The target is a HEPN domain-containing protein from Candidatus Desantisbacteria.

Target sequence: MAKKYNSKDLIKYTVAQMKRRRYATAHAFWVFAFENFLEEAYKKVTGSEPDPNLTNREITDLLGRRGYNWRQLKNLNWKRNQIIHNAFINEDESGEFSRLTEELGYVIFNDKKSLKERKEEIDTELALE

Starting minibinder sequence: MTKPDAALHELVRRVLERGGGSVSEETVRVYRDALKEVLSPESLERIASEKTTLDELVRLLLQ

Co-folded model of the target and the binder:
């Protein structure tokens, strides 16, 4: 049973908040986009919603066994935890959050295509200008 | 703290804690307040009056 909201909309909203320099809000939407993606991907590969007690590590491990890029998902989950612990970051001084947002966008829009193919599609879909 | 604020606080806490371990109240408050900047008063009241899931929160955020 697919949910009617998707991570594509959440990551687009994340970018919109970054453009308005609302980084705390952008961080929150990034986290929710990642969480929603894990649920969507889990349902896609198993046919069921994840148990309420499953951790993100358990979900990413399962997804890795089902063809997802396990190292990429594990790294994104680690960065998610860093974002949460640094909730007061009000800028993107190194460009790292922008790069994390691009990476999560690639994952959300093109979870079974090569990165090269997906970059062209994401640039079109996100209308990042 | 109002009923809508408390309901959003608990929803945010549940979502954040899915990554493992507990999350400080300060962190939950920061995320809650960031989301409140986007949520309408009507959306906040709906969160308080219903058992709100991540799906419903996403719907309200994208209005």
């Amino acid at each position: 049973m697919a949910k009617k909201y998707n991570s594509k909309d959440l990551i687009k909203y994340t970018v919109a908040q970054m453009k308005r320099r609302r980084y705390a809000t952008a961080h929150a939407f990034w986290v929710f986009a990642f969480e929603n993606f894990l649920e969507e991907a889990y349902k896609k590969v198993t046919g069921s919603e994840p148990d309420p007690n499953l951790t993100n590590r358990e979900i990413t491990d399962l997804l890795g066994r089902r063809g997802y890029n396990w190292r990429q998902l594990k790294n994104l989950n680690w960065k998610r935890n860093q974002i949460i612990h640094n909730a007061f970051i009000n800028e993107d001084e190194s460009g790292e959050f922008s790069r994390l947002t691009e990476e999560l966008g690639y994952v959300i829009f093109n979870d079974k295509k090569s990165l090269k193919e997906r970059k062209e599609e994401i640039d079109t879909e996100l209308a990042l200008e | 703290m109002t009923k809508p604020d408390a309901a959003l606080h608990e929803l945010v806490r549940r979502v954040l804690e899915r990554g493992g371990g507990s999350v400080s109240e300060e962190t939950v408050r920061v995320y809650r307040d960031a989301l409140k900047e986007v949520l309408s008063p009507e959306s906040l009241e709906r969160i308080a009056s219903e058992k709100t899931t991540l799906d419903e929160l996403v719907r309200l955020l994208l209005q």

All structures and binding effects described here are computational predictions, not experimental measurements.

## Round 1

With V15Y and L62Y made on the starting design, the first template, the modelled interface deteriorates. In the template, Val15 in helix 1 rests against target Phe32 and hydrogen-bonds through its backbone to target Arg80, while Leu62 in helix 4 meets target Asp9 and Tyr13. The variant cannot be placed reliably on the target. Either tyrosine may be too bulky, and neither is kept.

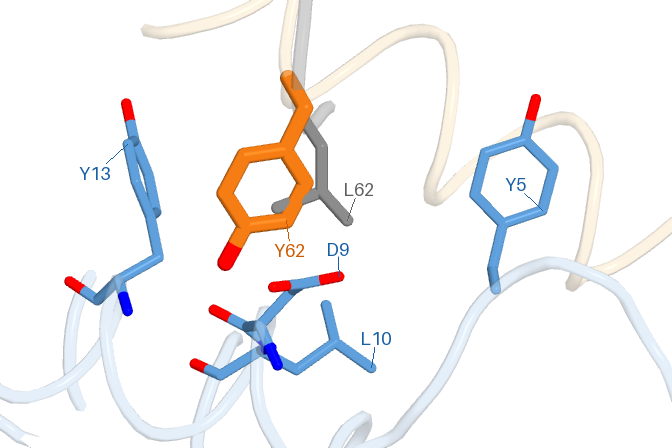
L62Y is overlaid on the template's pose near target Tyr5, Asp9, Leu10 and Tyr13, with the old side chain gray, the new one orange and target residues blue. The close-ups each come from a single predicted structure, whose polar contacts are dashed; the discussion ignores those that don't recur across predictions.

## Round 2

The modelled interface deteriorates when Y31N is paired with V58L. Binder Tyr31, in helix 2, originally lies against target Ala28 and Val31, and binder Val58, in helix 4, against target Tyr5 and Leu10. No dependable binding arrangement emerges for the variant. Trading an aromatic ring for a small amide plausibly removes useful packing, although the leucine may also contribute. Both swaps are dropped.

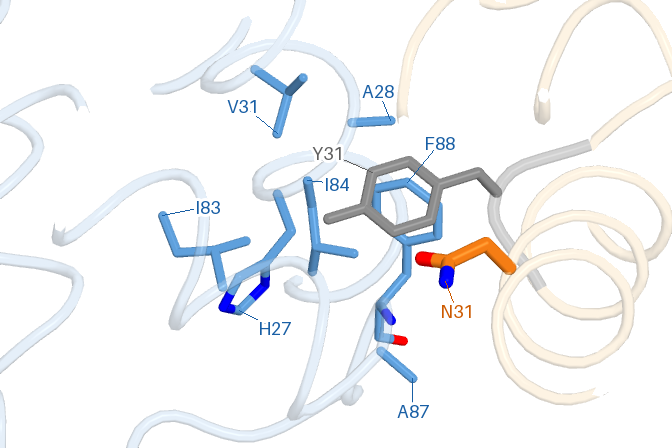
Y31N is shown with target His27, Ala28, Val31 and Ile84.

## Round 3

R59V and L62Y together cause the modelled interface to deteriorate. Binder Arg59, in helix 4, only grazes target Tyr5, whereas Leu62 sits against the target's Asp9 and Tyr13. The variant's position is too uncertain to assign new contacts. Its sharing L62Y with round 1 casts suspicion on the tyrosine, without isolating it. The template stands.

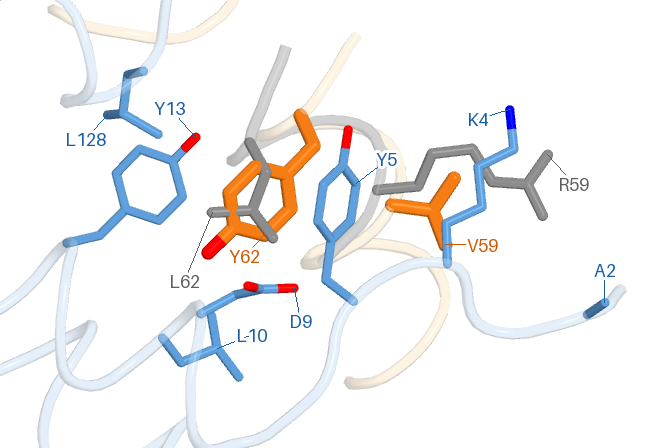
R59V and L62Y appear beside target Lys4, Tyr5, Asp9 and Tyr13.

## Round 4

V30I leaves the modelled interface essentially unchanged. Val30, in binder helix 2, touches target Phe88, but the longer isoleucine finds no lasting partner. Elsewhere, binder Tyr31 gains contact with target His27, and binder Leu61 with target Phe32. These gains may offset the loss, and valine is retained.

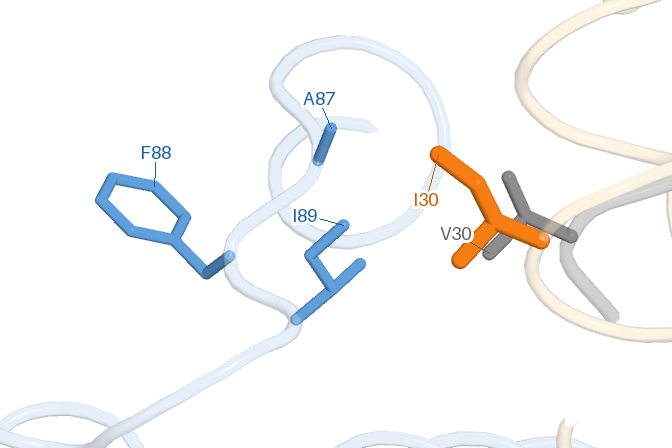
V30I is shown near target Ala87, Phe88 and Ile89.

## Round 5

Under Y31R and V38L, both in helix 2, the modelled interface deteriorates. The template sets Tyr31 against target Ala28 and Val31, and Val38 against target Phe29, but the variant has no trustworthy placement. A flexible, charged arginine is probably a poor substitute for a ring on this nonpolar patch, though the pairing obscures each swap's effect. The pair is discarded.

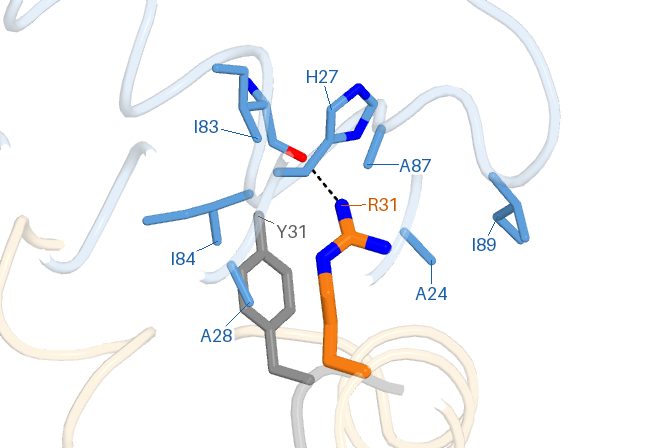
Y31R is drawn with target Ala24, His27, Ala28 and Ile84.

## Round 6

Introducing R18E and D55E makes the modelled interface deteriorate. In the template, Arg18 of helix 1 forms salt bridges with target Glu35 and Glu39, and Asp55 of helix 4 forms one with target Lys3. How the variant would dock is unresolved. Reversing the charge at position 18 would turn attraction into repulsion, a likelier cause than lengthening the acid at position 55. Neither swap is adopted.

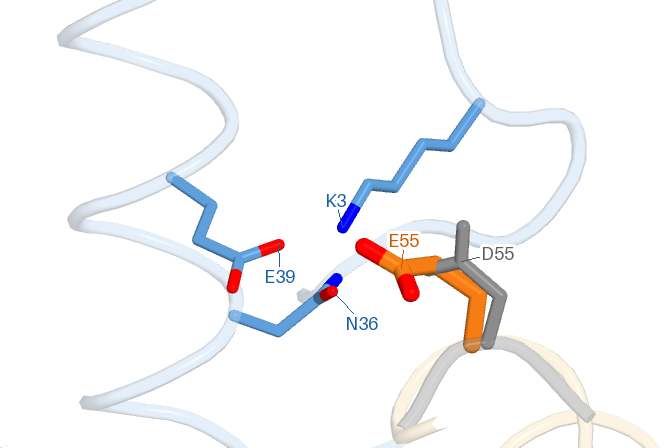
D55E is superimposed on the template's pose beside target Lys3, Asn36 and Glu39.

## Round 7

After V23L, the modelled interface is about the same. Val23, in a binder loop, skims target Ile84, and leucine merely extends this light touch to target His85. Binder Ser22 gains a backbone hydrogen bond to that histidine, while binder Tyr31 and Leu35 pick up target His27 and Ala28, respectively. These additions bring no evident benefit, so the template is unchanged.

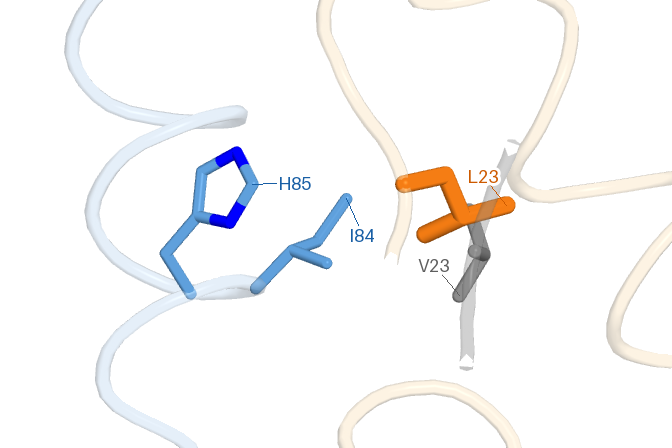
V23L is shown next to target Ile84 and His85.

## Round 8

With T27V and V58I, the modelled interface improves greatly. In binder helix 2, Thr27 touches target Ile84; valine, which has a methyl in place of the hydroxyl, also engages target Phe88. In helix 4, Ile58 keeps valine's contacts with target Tyr5 and Leu10 and reaches target Phe32 as well.

Binder Tyr31 gains target His27, and target Tyr5 acquires a hydrogen bond with binder Asp55 and packing with binder Leu62. The salt bridge from binder Arg18 to target Glu39 is lost. Fuller nonpolar coverage probably explains the gain, but the credit cannot be divided between the swaps. This variant becomes the template.

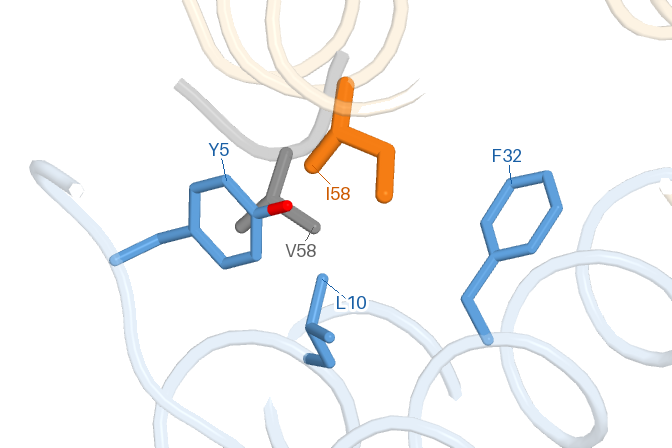
V58I is shown among target Tyr5, Leu10 and Phe32.

## Round 9

On its own, V38L improves the modelled interface. In the current template, Val38 only brushes target Tyr13 and Thr25. The longer leucine settles against Tyr13, and binder Leu61 gains contact with target Phe32. Extra reach appears to close a gap, which also points to Y31R as the likelier liability in round 5, albeit on a different template. Leu38 is carried forward.

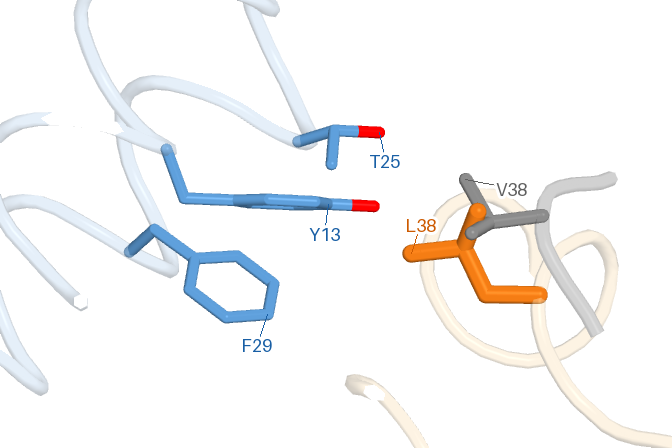
V38L is drawn with target Tyr13, Thr25 and Phe29.

## Round 10

The modelled interface deteriorates sharply with Y31Q and L35W. Binder Tyr31 now nestles among target Ala24, His27, Ala28, Ile84 and Ala87 and hydrogen-bonds to the backbone of target Ile83. Binder Leu35, a helical turn away, covers target Ala28, Phe29 and Phe32. The variant yields no credible docked arrangement. Glutamine may underfill one site while tryptophan crowds the other, and both are rejected.

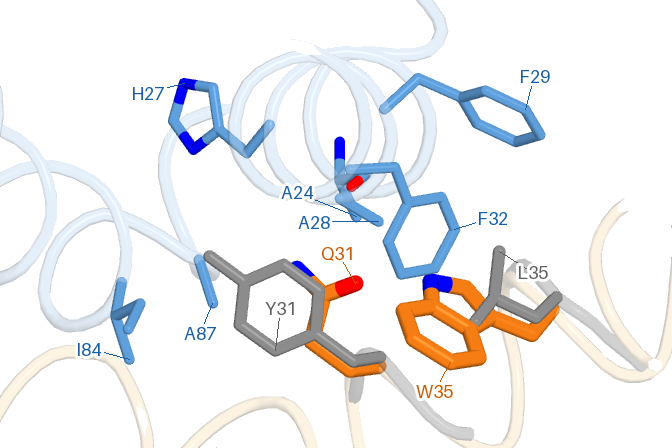
Y31Q and L35W are laid onto the template's pose near target His27, Ala28, Phe29, Phe32 and Ile84.

## Round 11

Combining L16I with V27P makes the modelled interface deteriorate markedly. At position 16 in helix 1, isoleucine preserves leucine's contact with target Ile84 but not its backbone hydrogen bond to target Arg80. Pro27 also keeps Ile84 but gives up target Phe88. Binder Val23 loses Ile84, and binder Leu61 loses target Phe32. Both swaps restrict backbone geometry and could disturb how the helices sit. The template is retained.

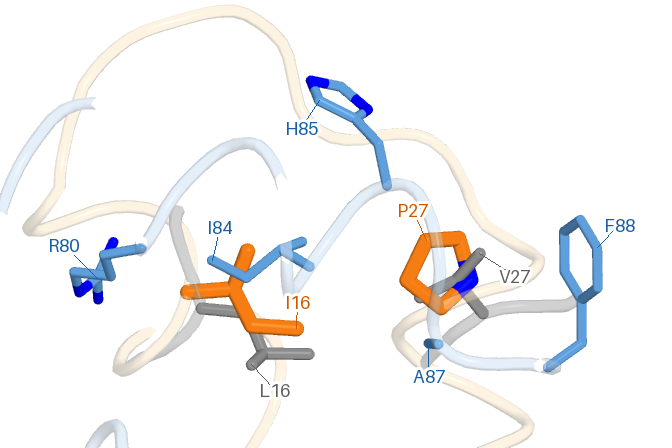
L16I and V27P are shown with target Arg80, Ile84 and Phe88.

## Round 12

V30R and L38V are made together, and the modelled interface deteriorates substantially. Binder Val30 lies against target Ala87 and Phe88, whereas arginine leaves both for target Ile89. Shortening binder Leu38 exchanges target Tyr13 for Thr25, and binder Tyr31 loses target His27. L38V undoes the swap of round 9 and likely accounts for some of the decline; the arginine may add to it. Neither is kept.

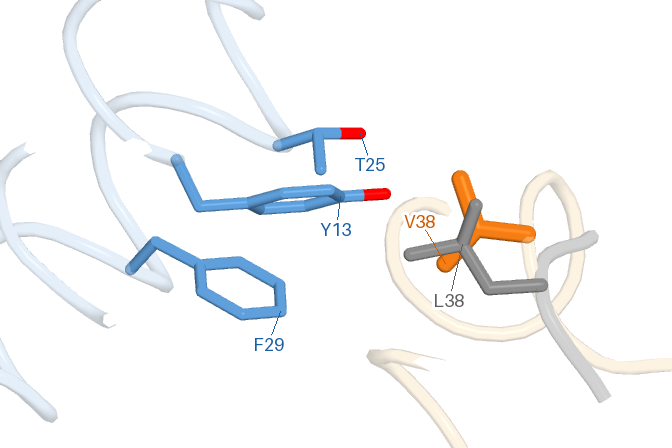
L38V appears beside target Tyr13, Thr25 and Phe29.

## Round 13

L16I and A34E cause the modelled interface to deteriorate steeply. In the template, Leu16 engages target Arg80 and Ile84, and Ala34 of helix 2 fits against target Ala24. The variant cannot be positioned with confidence. A close alanine-to-alanine contact probably leaves little room for a charged glutamate, but L16I, also present in round 11, remains suspect. Both swaps are set aside.

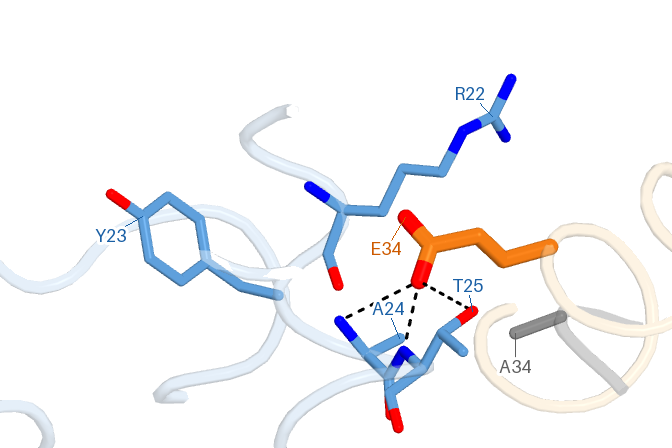
A34E is shown near target Arg22, Tyr23, Ala24 and Thr25.

## Round 14

When Y31F accompanies R59L, the modelled interface deteriorates severely. Binder Phe31 retains target His27 and Ala28 but loses Ala24, Ile84, Ala87 and the hydrogen bond to the Ile83 backbone. Binder Leu59 touches target Lys4 and Tyr5, just as arginine does in this template.

Binder Gly19 and Gly20 gain backbone hydrogen bonds to target Asn56 and Arg80, respectively, but binder Val15 loses its bond to Arg80. Binder Leu35 also parts from target Ala28, and binder Leu54 from target Phe32. The tyrosine hydroxyl may anchor the ring, although an effect of R59L is not excluded. The template stays.

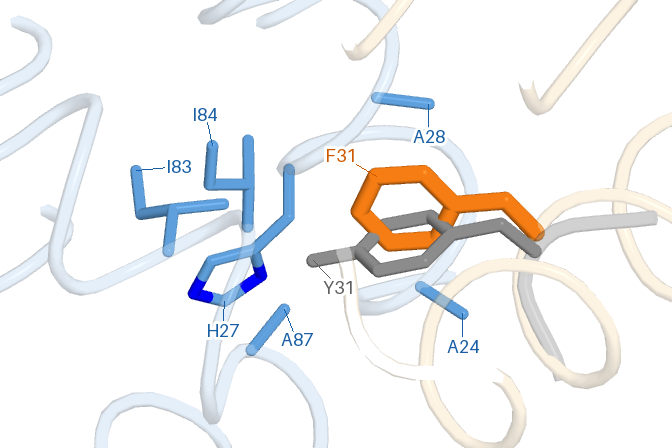
Y31F is drawn with target Ala24, His27, Ala28, Ile83, Ile84 and Ala87.

## Round 15

The swaps L35M and I58Q make the modelled interface deteriorate greatly. Both new binder residues keep target Phe32, but Met35 abandons target Ala28 and Phe29, while Gln58 leaves target Tyr5 and Leu10 and hydrogen-bonds to target Asn36. Binder Asp55 trades its contacts with Tyr5 for a salt bridge to target Lys4. Binder Ala34 and Leu38 gain target Thr25 and Phe29, respectively. These additions apparently cannot replace the packing of branched hydrophobic side chains, and the pair is dropped.

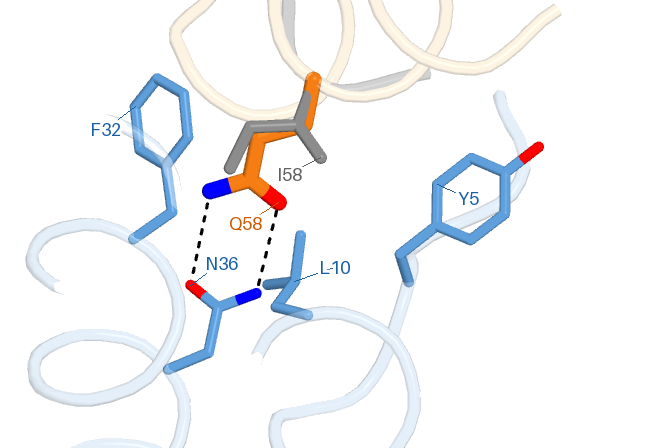
I58Q is shown among target Tyr5, Leu10, Phe32 and Asn36.

## Round 16

R59E makes no appreciable difference to the modelled interface. Binder Arg59 touches target Lys4 and Tyr5, whereas glutamate keeps only Tyr5. Binder Asp55 stops packing against Tyr5 and forms a salt bridge with target Lys3, but also approaches the like-charged target Glu39. Tolerance of a charge reversal suggests that the arginine is not essential. The template is kept.

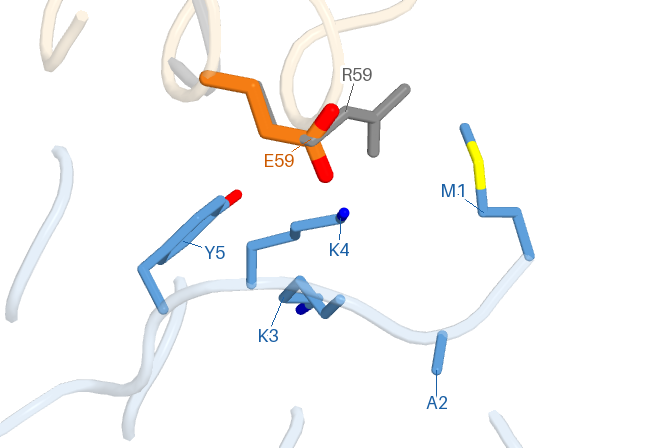
R59E appears next to target Lys3, Lys4 and Tyr5.

## Round 17

With L61Q and L62Y in helix 4, the modelled interface deteriorates drastically. The template's Leu61 covers target Phe29 and Phe32, and its Leu62 covers target Tyr5, Tyr13 and Phe29. Both replacements merely graze Tyr5, and the binder shifts position.

Binder Val27 gains target Ala87, and binder Tyr31 gains target Val31 and Phe32. However, binder Val15, Leu16 and Arg18 lose their respective links to target Phe32, Arg80 and Glu35. The leucines seem jointly to hold the binder in register on this aromatic patch, and both are retained.

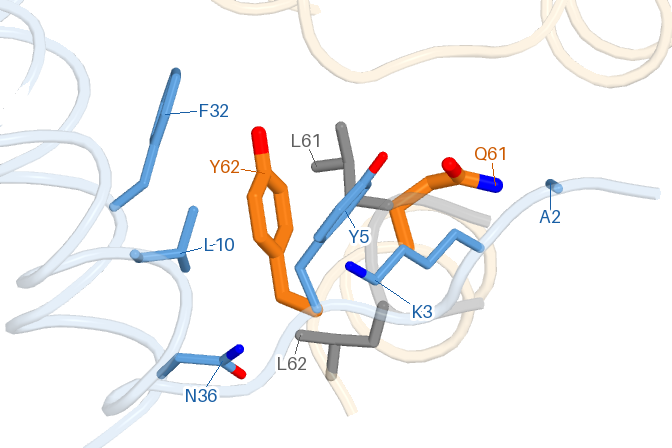
L61Q and L62Y are shown near target Tyr5, Leu10 and Phe32, with the old binder laid onto the new pose.

## Round 18

The modelled interface improves with G21S and R59D. Gly21, in a binder loop, has no persistent target contact, and serine only brushes target Asn81. Binder Asp59 touches target Lys4 and Tyr5, as arginine does. Binder Asp55 loses its packing and hydrogen bond with Tyr5 and moves near the like-charged target Glu39.

The contacts do not explain the gain. Serine might stiffen the loop, or the short acid might suit the target's lysine-rich N terminus, though the neutral result of R59E argues against charge alone. Both swaps enter the template.

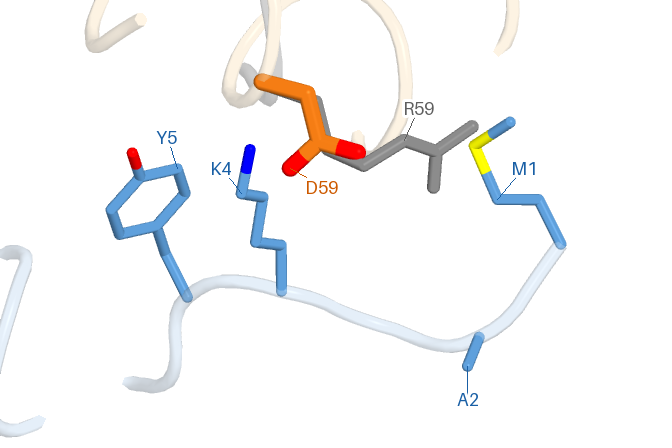
R59D is shown beside target Met1, Ala2, Lys4 and Tyr5.

## Overall best design

The round 18 variant, carrying G21S, T27V, V38L, V58I and R59D, is the best overall. Its modelled interface is confidently predicted and greatly improved over the start.

Final sequence: MTKPDAALHELVRRVLERGGSSVSEEVVRVYRDALKELLSPESLERIASEKTTLDELIDLLLQ

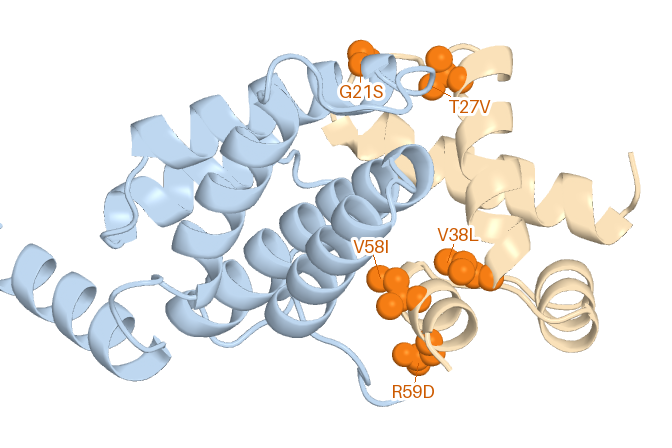
The final complex has the target in pale blue, the binder in pale orange and side chains that differ from the start as orange spheres.

## What the predictions favor

The predictions favor branched, nonpolar side chains over the target's aromatic surface. Binder Val15, Leu35, Leu54 and Ile58 surround target Phe32, with Ile58 also reaching target Tyr5 and Leu10. Binder Leu35, Leu38, Leu61 and Leu62 cover target Phe29, and Leu62 extends to target Tyr5 and Tyr13. Leucine over valine at position 38 is the only gain traced to a single swap.

Around target Ile84 and Phe88, the favored binder residues are Leu16, Val27 and Val30. Beside them, position 31 appears to need tyrosine, whose ring lies against target His27 and Ala28 and which hydrogen-bonds to the backbone of target Ile83 and Ile84. Binder Ala34 probably needs to stay small opposite target Ala24. Polar support comes from the backbones of binder Val15 and Leu16 bonding to target Arg80, and from binder Arg18 pairing with target Glu35. Positions 23 and 59 tolerate some variation, and Ser21 with Asp59 is favored as a pair.

The predictions disfavor polar or charged replacements at binder positions 30, 31, 34, 58 and 61, bulky aromatics at 15, 35 and 62, isoleucine at 16, proline at 27, phenylalanine at 31, methionine at 35 and an acid at 18. Each of these warnings comes from paired swaps, so the individual attributions remain inferences.